The target was the transcriptional regulator MraZ from Bacillota.

Target sequence: MSRCLSGEYEHKLDAKGRLIMPLKLRAELGESFMVTKGIDKCLYVYSNEEWESFVEKLNKLPITNRTARTFKRRFLSGAVKCEPDGQGRILLSPKQREYAEIDKDVIIIGNGEKAEIWSKANWEGEENVTDDESMAELADKLDELDFSF

Starting minibinder sequence: SKKEKQKKIKEVIREIVEEKIEEYVKAYKELVKSGKLSEEGEKKFQELMEWKFLFLFALELGPLGAAMPLFLSLLDKLVEAAEKFREAVKEANN

The two are predicted to dock like this:
């Protein structure tokens, strides 16, 4: 059995803030699923089963670390259970739309264990490979991890 | 595809980090066996493993484009923790 959420889908929010969740994704996500804040300006969508697995990972984060506490708070406090209506739509709250910078144009992607909901503008910026300077900087920092004196 | 390319890049980064940090784990285990590890050295190693966990956690979740500043920031912290532990290893062997 595949749990691999996949595909890229373009939709628009309606006037009430509702978004059609593609049938192919809903088939894997189930009749209800969790939507939470992403690590950056997007929303993550988890089946209930994958959500429980993710929460277990969050509970292993070191609570004495401020960055870890911020990650945990972000994902847990923003989580909302969603059930699509008869037309396959879910409601994105004003807080969810503000966090993800969503106005009208939305890209939904499947990304393995989760789906992601993006503003179209933010997704188009994300689809570009990071600039060469940033990748070079990352490579240099990885080299600094060498165990040498 | 672009998505698949990003996934492969992340996996390479993960493998590099795991391989490099394994050398720190080996050094840590040797110090524990020899009884040379101070309480401060133990703390430095635990901080290193915490930053490794946080970096890999963020890397798996975040997109390479939008989250690159976060990855670089976390990697800075990981590198700093690695340097501090290397100093503790050097001190323990003196």
């Amino acid at each position: 059995m595949s749990r691999c959420l996949s595909g890229e889908y373009e939709h628009k929010l309606d006037a009430k803030g509702r978004l059609i969740m593609p049938l192919k994704l809903r088939a894997e996500l189930g009749e209800s699923f969790m939507v939470t804040k992403g690590i950056d300006k997007c929303l993550y969508v988890y089946s209930n089963e994958e959500w429980e697995s993710f929460v277990e990972k969050l509970n292993k984060l070191p609570i004495t670390n401020r960055t870890a506490r911020t990650f945990k708070r972000r994902f847990l406090s923003g989580a909302v259970k969603c059930e699509p209506d008869g037309q396959g739509r879910i409601l994105l709250s004003p807080k969810q739309r503000e966090y993800a910078e969503i106005d009208k144009d939305v890209i939904i992607i499947g990304n393995g264990e989760k789906a992601e909901i993006w503003s179209k503008a933010n997704w188009e910026g994300e689809e570009n490979v990071t600039d060469d300077e940033s990748m070079a900087e990352l490579a240099d920092k990885l080299d600094e991890l060498d165990f040498s004196f | 595809s672009k998505k698949e390319k990003q996934k492969k890049i992340k996996e390479v980064i993960r493998e590099i980090v795991e391989e490099k940090i394994e050398e720190y784990v080996k050094a840590y285990k040797e110090l524990v066996k020899s009884g040379k590890l101070s309480e401060e050295g133990e703390k430095k190693f635990q901080e290193l493993m915490e930053w490794k966990f946080l970096f890999l956690f963020a890397l798996e979740l975040g997109p390479l484009g939008a989250a690159m500043p976060l990855f670089l920031s976390l990697l800075d912290k990981l590198v700093e923790a690695a340097e501090k532990f290397r100093e503790a290893v050097k001190e323990a062997n003196n």

All structures and binding effects described here were computed predictions rather than measurements.

The first round made two substitutions in the binder's second helix, Glu50→Asp and Phe53→Met, where the old side chains lay against target Pro62 and Leu61, respectively. The predicted outcome for binding was an improvement, and the variant became the working design. Asp50 stayed on Pro62, while Met53 reached both Leu61 and Pro62. A flexible methionine may have followed this target loop more easily, though neither substitution was tested alone.

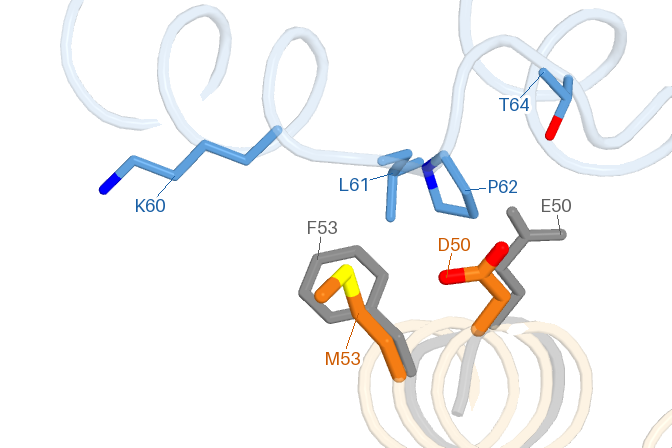
Glu50→Asp and Phe53→Met beside target Leu61 and Pro62, with old side chains gray, new ones orange and target residues blue. Here and below, any dashes link polar atoms that lie close in one sampled model; the text goes by what most predictions agree on, which may be fewer bonds.

The Phe57→Leu variant replaced a second-helix ring nestled among target Phe54, Leu58, Leu61 and Phe71. It was modelled as the weaker binder and was dropped. Leu57 held Leu61 and Phe71 but lost Phe54 and Leu58, suggesting that it was too small to span this hydrophobic patch.

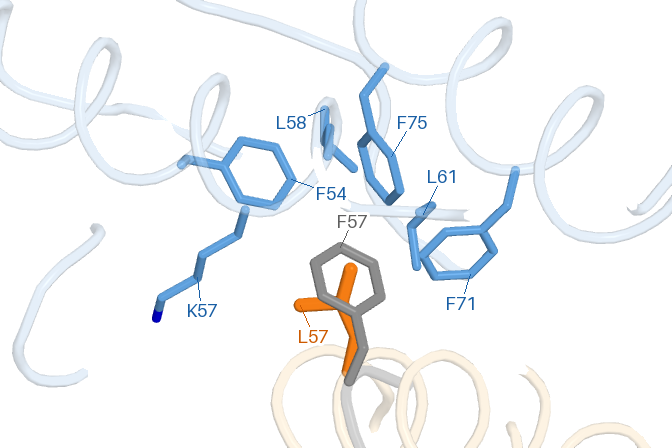
Phe57→Leu among target Phe54, Leu58, Leu61 and Phe71.

Next came Ile16→Val in the first helix and Ala82→Met in the third. Ile16 had rested on target Leu142, while Ala82 only grazed target Leu145. The binding outlook was likely negative, and neither was kept. Met82 gained a hold on Leu145, but Val16 scarcely reached Leu142. The lost packing may have outweighed the gain, although the two effects could not be separated.

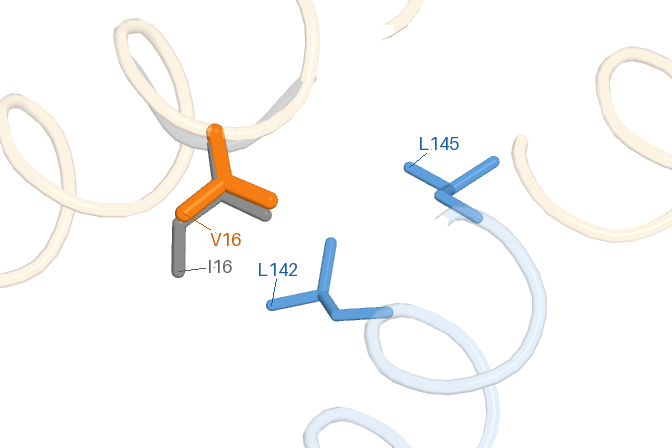
Ile16→Val beside target Leu142 and Leu145.

Trp51→Thr removed a second-helix indole that lay across target Asn65 and Thr67. It was predicted to impair binding, so tryptophan stayed. Thr51 made no stable contact with the target, presumably because it was too short to bridge the gap.

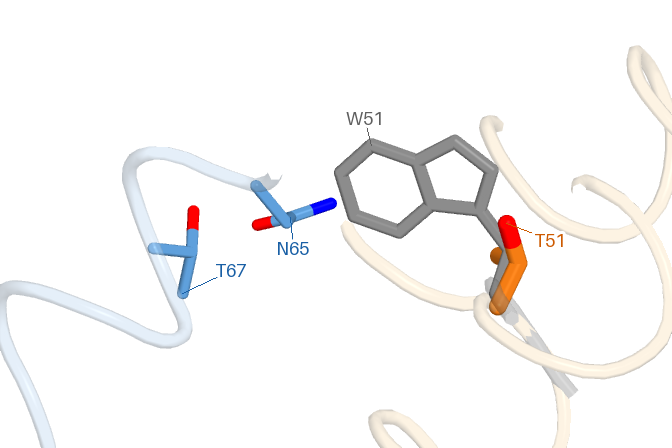
Trp51→Thr near target Asn65 and Thr67.

The following round made Ala66→Ser in the loop between the binder's second and third helices. Alanine had touched target Asp40 and hydrogen-bonded through its backbone to target Glu126. Computed binding improved, and Ser66 joined the working design. Serine kept the backbone bond and added hydrogen bonds to both Asp40 and Glu126, so its hydroxyl probably suited this acidic spot better than a methyl group did.

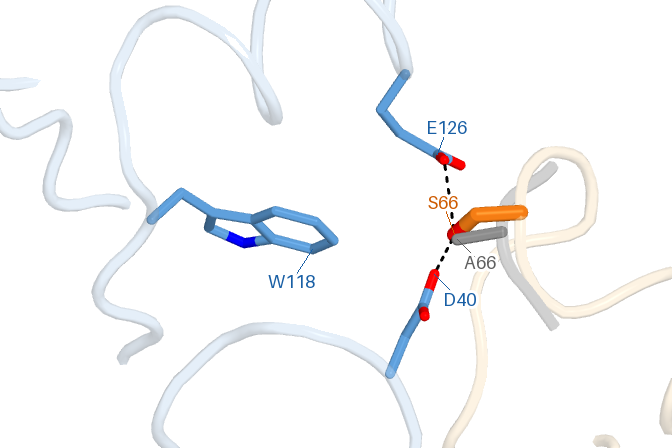
Ala66→Ser with target Asp40, Trp118 and Glu126.

The Leu64→Glu variant altered the same loop, at a residue that had only brushed target Glu126. It was predicted to be a far weaker binder and was discarded. Glu64 sat loosely beside target Asp40, Asn111 and Glu126, and binder Pro63 lost its packing against Glu126. Repulsion from the nearby carboxylates was a plausible cause.

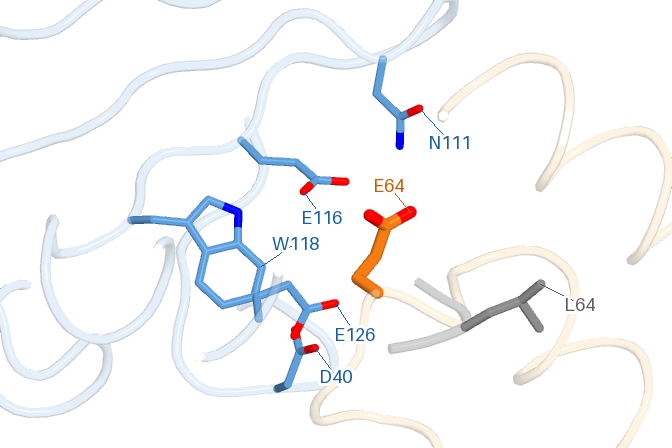
Leu64→Glu near target Asp40, Asn111 and Glu126, with the old binder laid onto the new pose.

Asp76→Glu lengthened a third-helix residue that formed a salt bridge with target Lys141. The binding outlook was likely neutral, and Asp76 remained. Glu76 barely met the lysine, which suggested that this salt bridge contributed little.

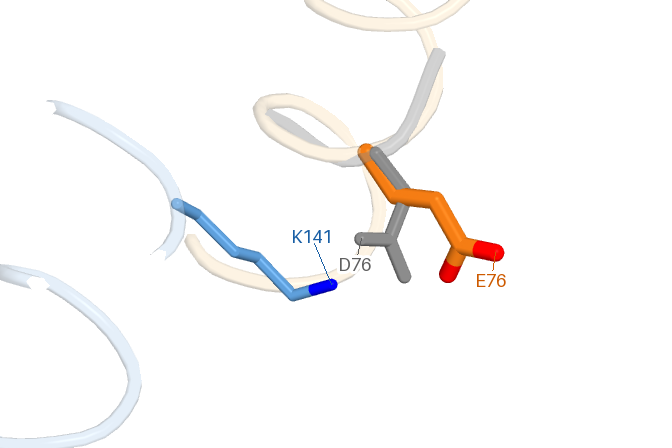
Asp76→Glu beside target Lys141.

Val17→Ile enlarged a first-helix side chain at the fringe of target Leu142 and Leu145. It probably made no difference to binding and was not adopted. Ile17 settled against Leu142, while binder Arg86 lost contact with target Phe149, so small gains and losses may have cancelled.

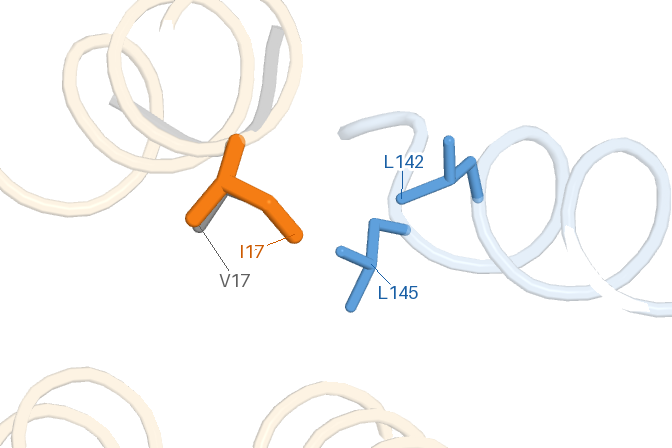
Val17→Ile near target Leu142 and Leu145.

Two substitutions then came together, Trp51→Tyr and Gly62→Leu. Trp51 had covered target Asn65 and Thr67, and Gly62, in the binder's loop, had lightly touched target Ile39 and Tyr44. The predicted outcome was a steep decline in binding, and both were rejected. Tyr51 kept the tryptophan's partners and added a hydrogen bond to Thr67. Leu62 pressed against target Ile39, Phe71 and Phe75, while binder Phe57 lost Phe75 and binder Leu61 lost Ile39. The new leucine may have crowded its neighbours or strained a turn that needed glycine, but it was never tested alone.

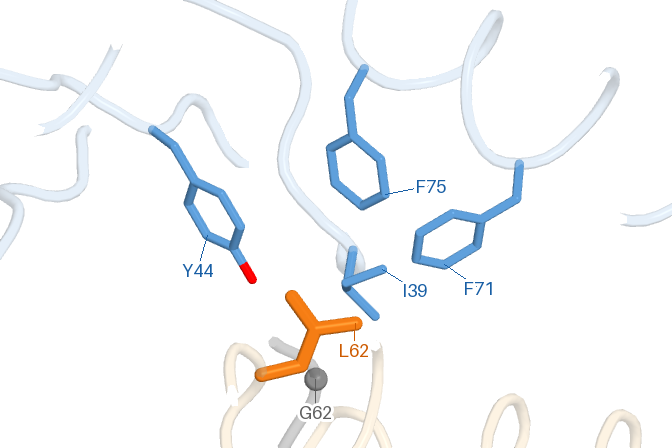
Gly62→Leu among target Ile39, Tyr44, Phe71 and Phe75.

The Leu78→Met variant changed a third-helix contact with target Leu145. It was modelled as neither stronger nor weaker, and leucine stayed. Met78 met the same residue, so either hydrophobic side chain seemed adequate.

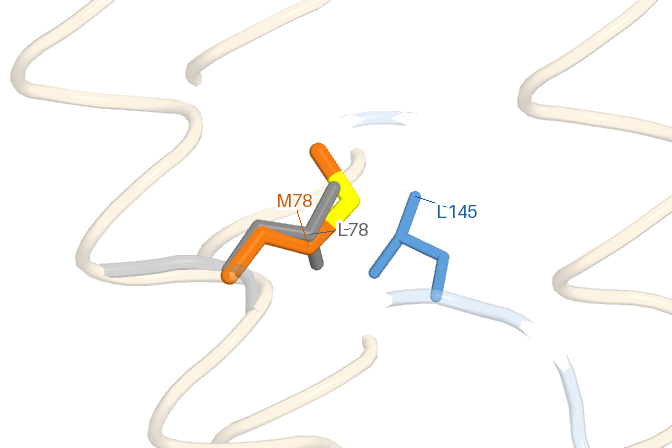
Leu78→Met against target Leu145.

Glu23→Lys reversed the charge of a first-helix residue lying on target Phe147. The predicted outlook for binding was neutral, and the working design was unchanged. Lys23 formed a salt bridge with target Asp146 and touched target Phe149. However, binder Tyr24 and Arg86 lost their hydrogen bonds to the Asp146 backbone, perhaps offsetting the gain.

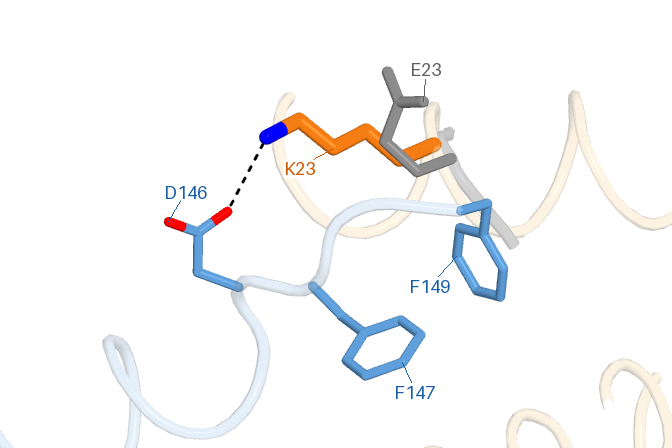
Glu23→Lys with target Asp146, Phe147 and Phe149.

Leu54→Ile reshaped a second-helix side chain that touched target Leu61, Thr67, Ala68 and Phe71. It was expected to leave binding unchanged and was not kept. Ile54 retained Ala68 and Phe71 and traded the others for target Pro62 and Asn65, apparently an even exchange.

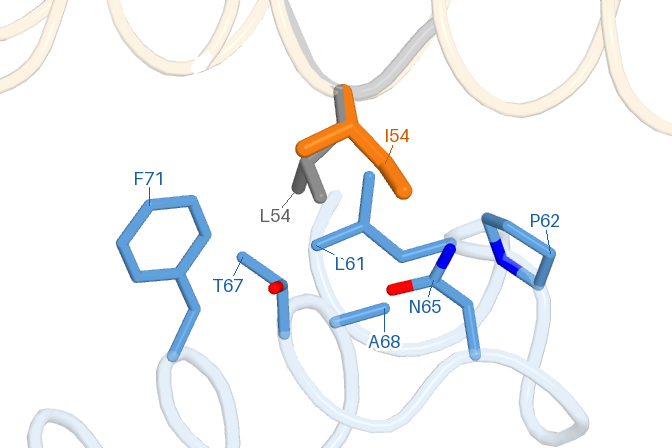
Leu54→Ile among target Leu61, Pro62, Asn65, Thr67, Ala68 and Phe71.

Another round made Lys90→Tyr near the end of the third helix, where lysine had leaned on target Phe149. Computed binding did not change, and Lys90 remained. Tyrosine lay against the same ring and seemed to offer nothing beyond the lysine's aliphatic stem.

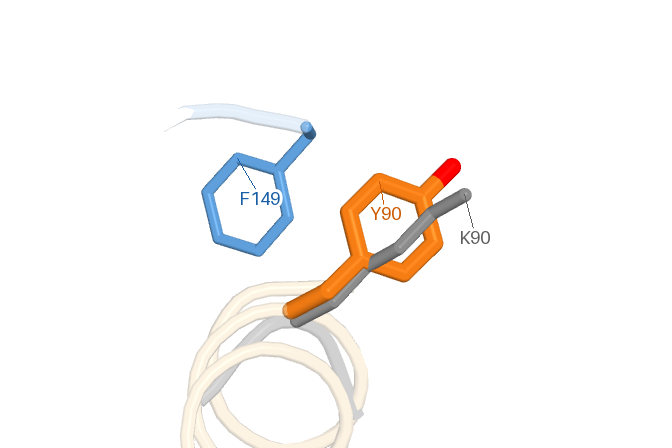
Lys90→Tyr beside target Phe149.

The Leu72→Tyr variant replaced a third-helix residue seated against target Glu137, Leu138 and Lys141. It was predicted to be the weaker binder and was set aside. Tyr72 kept only Leu138, and binder Gly65 lost its backbone hydrogen bond to target Glu126. The larger, rigid ring probably fitted less well against this target helix.

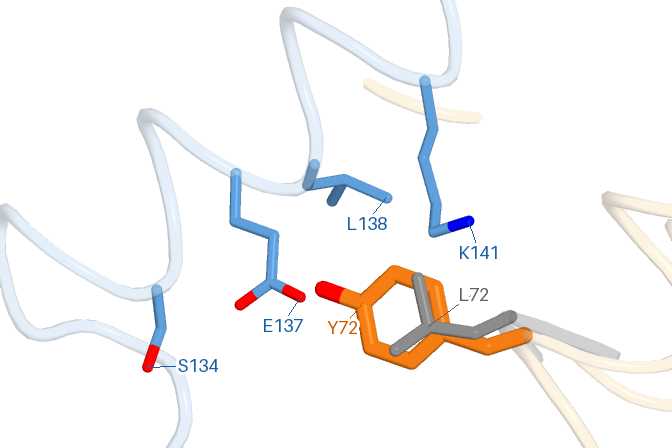
Leu72→Tyr near target Glu137, Leu138 and Lys141.

Asp50→Leu put a hydrophobic side chain where aspartate had touched target Pro62. The predicted outlook for binding was strongly negative, so Asp50 stayed. Leu50 kept Pro62 and reached target Asn65, which binder Trp51 no longer touched. The position may prefer a polar or acidic residue, but these modest shifts did not explain so large a drop.

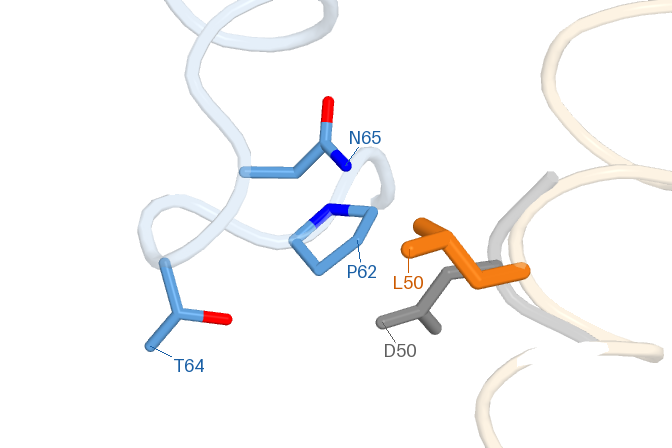
Asp50→Leu beside target Pro62, Thr64 and Asn65.

Tyr24→Met was paired with Asp50→Trp. In the first helix, Tyr24 had lain along target Leu145, Asp146 and Phe147 and hydrogen-bonded to the backbone there, while Asp50 had touched target Pro62. The pair was predicted to impair binding severely and was dropped. The variant could not be placed reliably on the target, so its contacts were unknown. Losing the tyrosine's hydrogen bonds or again making position 50 hydrophobic could each have contributed.

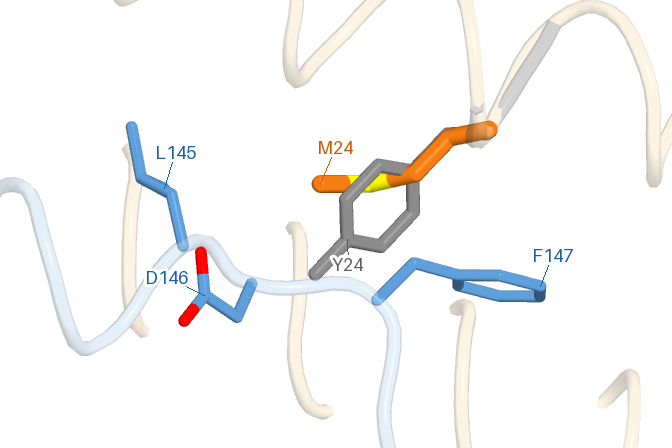
Tyr24→Met near target Leu145, Asp146 and Phe147, with the variant laid onto the earlier design's pose.

Lys3→Leu was made at the start of the first helix, where lysine had rested on target Trp123. Predicted binding improved, and Leu3 entered the working design. It lay instead against Ile109 on a target strand, a nonpolar partner that plausibly suited leucine well.

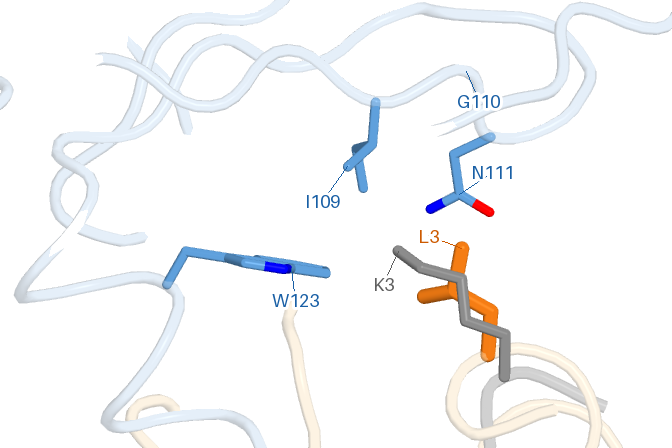
Lys3→Leu with target Ile109, Asn111 and Trp123.

A variant combining Leu54→Ile and Glu83→Lys was built from that design. Leu54 had touched target Leu61, Asn65, Ala68 and Phe71, and Glu83, in the third helix, had sat near the like charge of target Glu144. The variant was modelled as neither stronger nor weaker and was not adopted. Ile54 again shifted toward target Pro62, and Lys83 formed a salt bridge with Glu144. Since Leu54→Ile alone had been neutral, the new bridge probably added little.

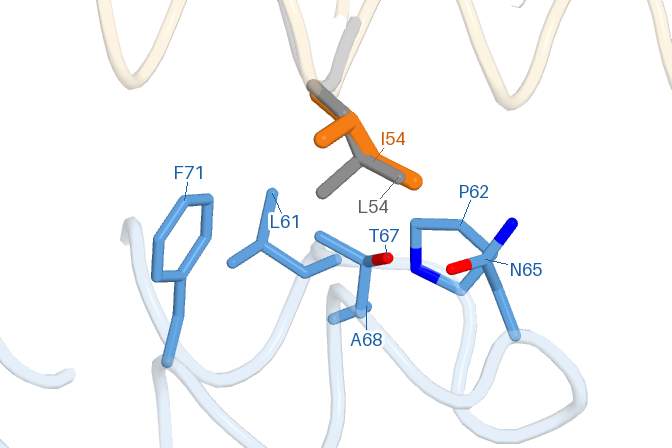
Leu54→Ile beside target Leu61, Pro62, Asn65, Ala68 and Phe71.

The best design overall carried Lys3→Leu, Glu50→Asp, Phe53→Met and Ala66→Ser. It had a confidently modelled interface and was predicted to bind far better than the start.

Final sequence: SKLEKQKKIKEVIREIVEEKIEEYVKAYKELVKSGKLSEEGEKKFQELMDWKMLFLFALELGPLGSAMPLFLSLLDKLVEAAEKFREAVKEANN

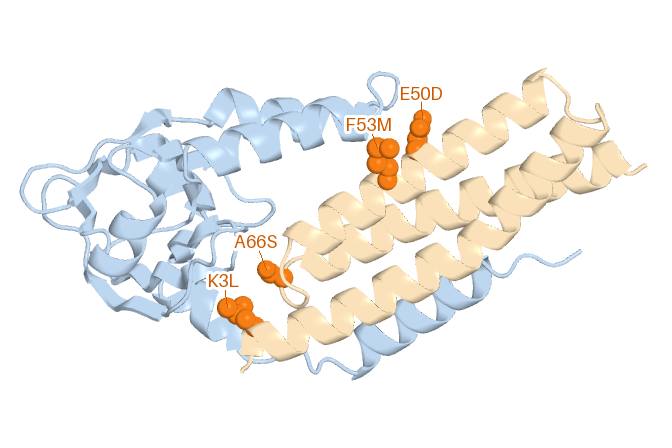
The final complex, with the target pale blue, the binder pale orange and the side chains that differ from the start as orange spheres.

The predictions favored a binder with a well-filled hydrophobic interface. Binder Phe57, flanked by Leu54 and Leu61, covered the target patch around Phe54, Phe71 and Phe75, and the design did better with that ring, a large side chain at 51 and leucine rather than tyrosine at 72. Binder Ile16 and Tyr24 held the target stretch from Leu142 to Phe147 and seemed worth keeping, though each was changed only in a pair. The models also preferred leucine at binder position 3, a small hydrogen-bond donor at 66, and Asp50 together with Met53.

Similar hydrophobic residues were interchangeable at binder positions 17, 54 and 78, as were lysine and tyrosine at 90, and making or loosening salt bridges at 23, 76 and 83 had little predicted effect. The predictions argued most strongly against an acid at 64 beside target Asp40 and Glu126, a hydrophobic residue at 50 and, with less certainty about the cause, bulk in place of binder Gly62.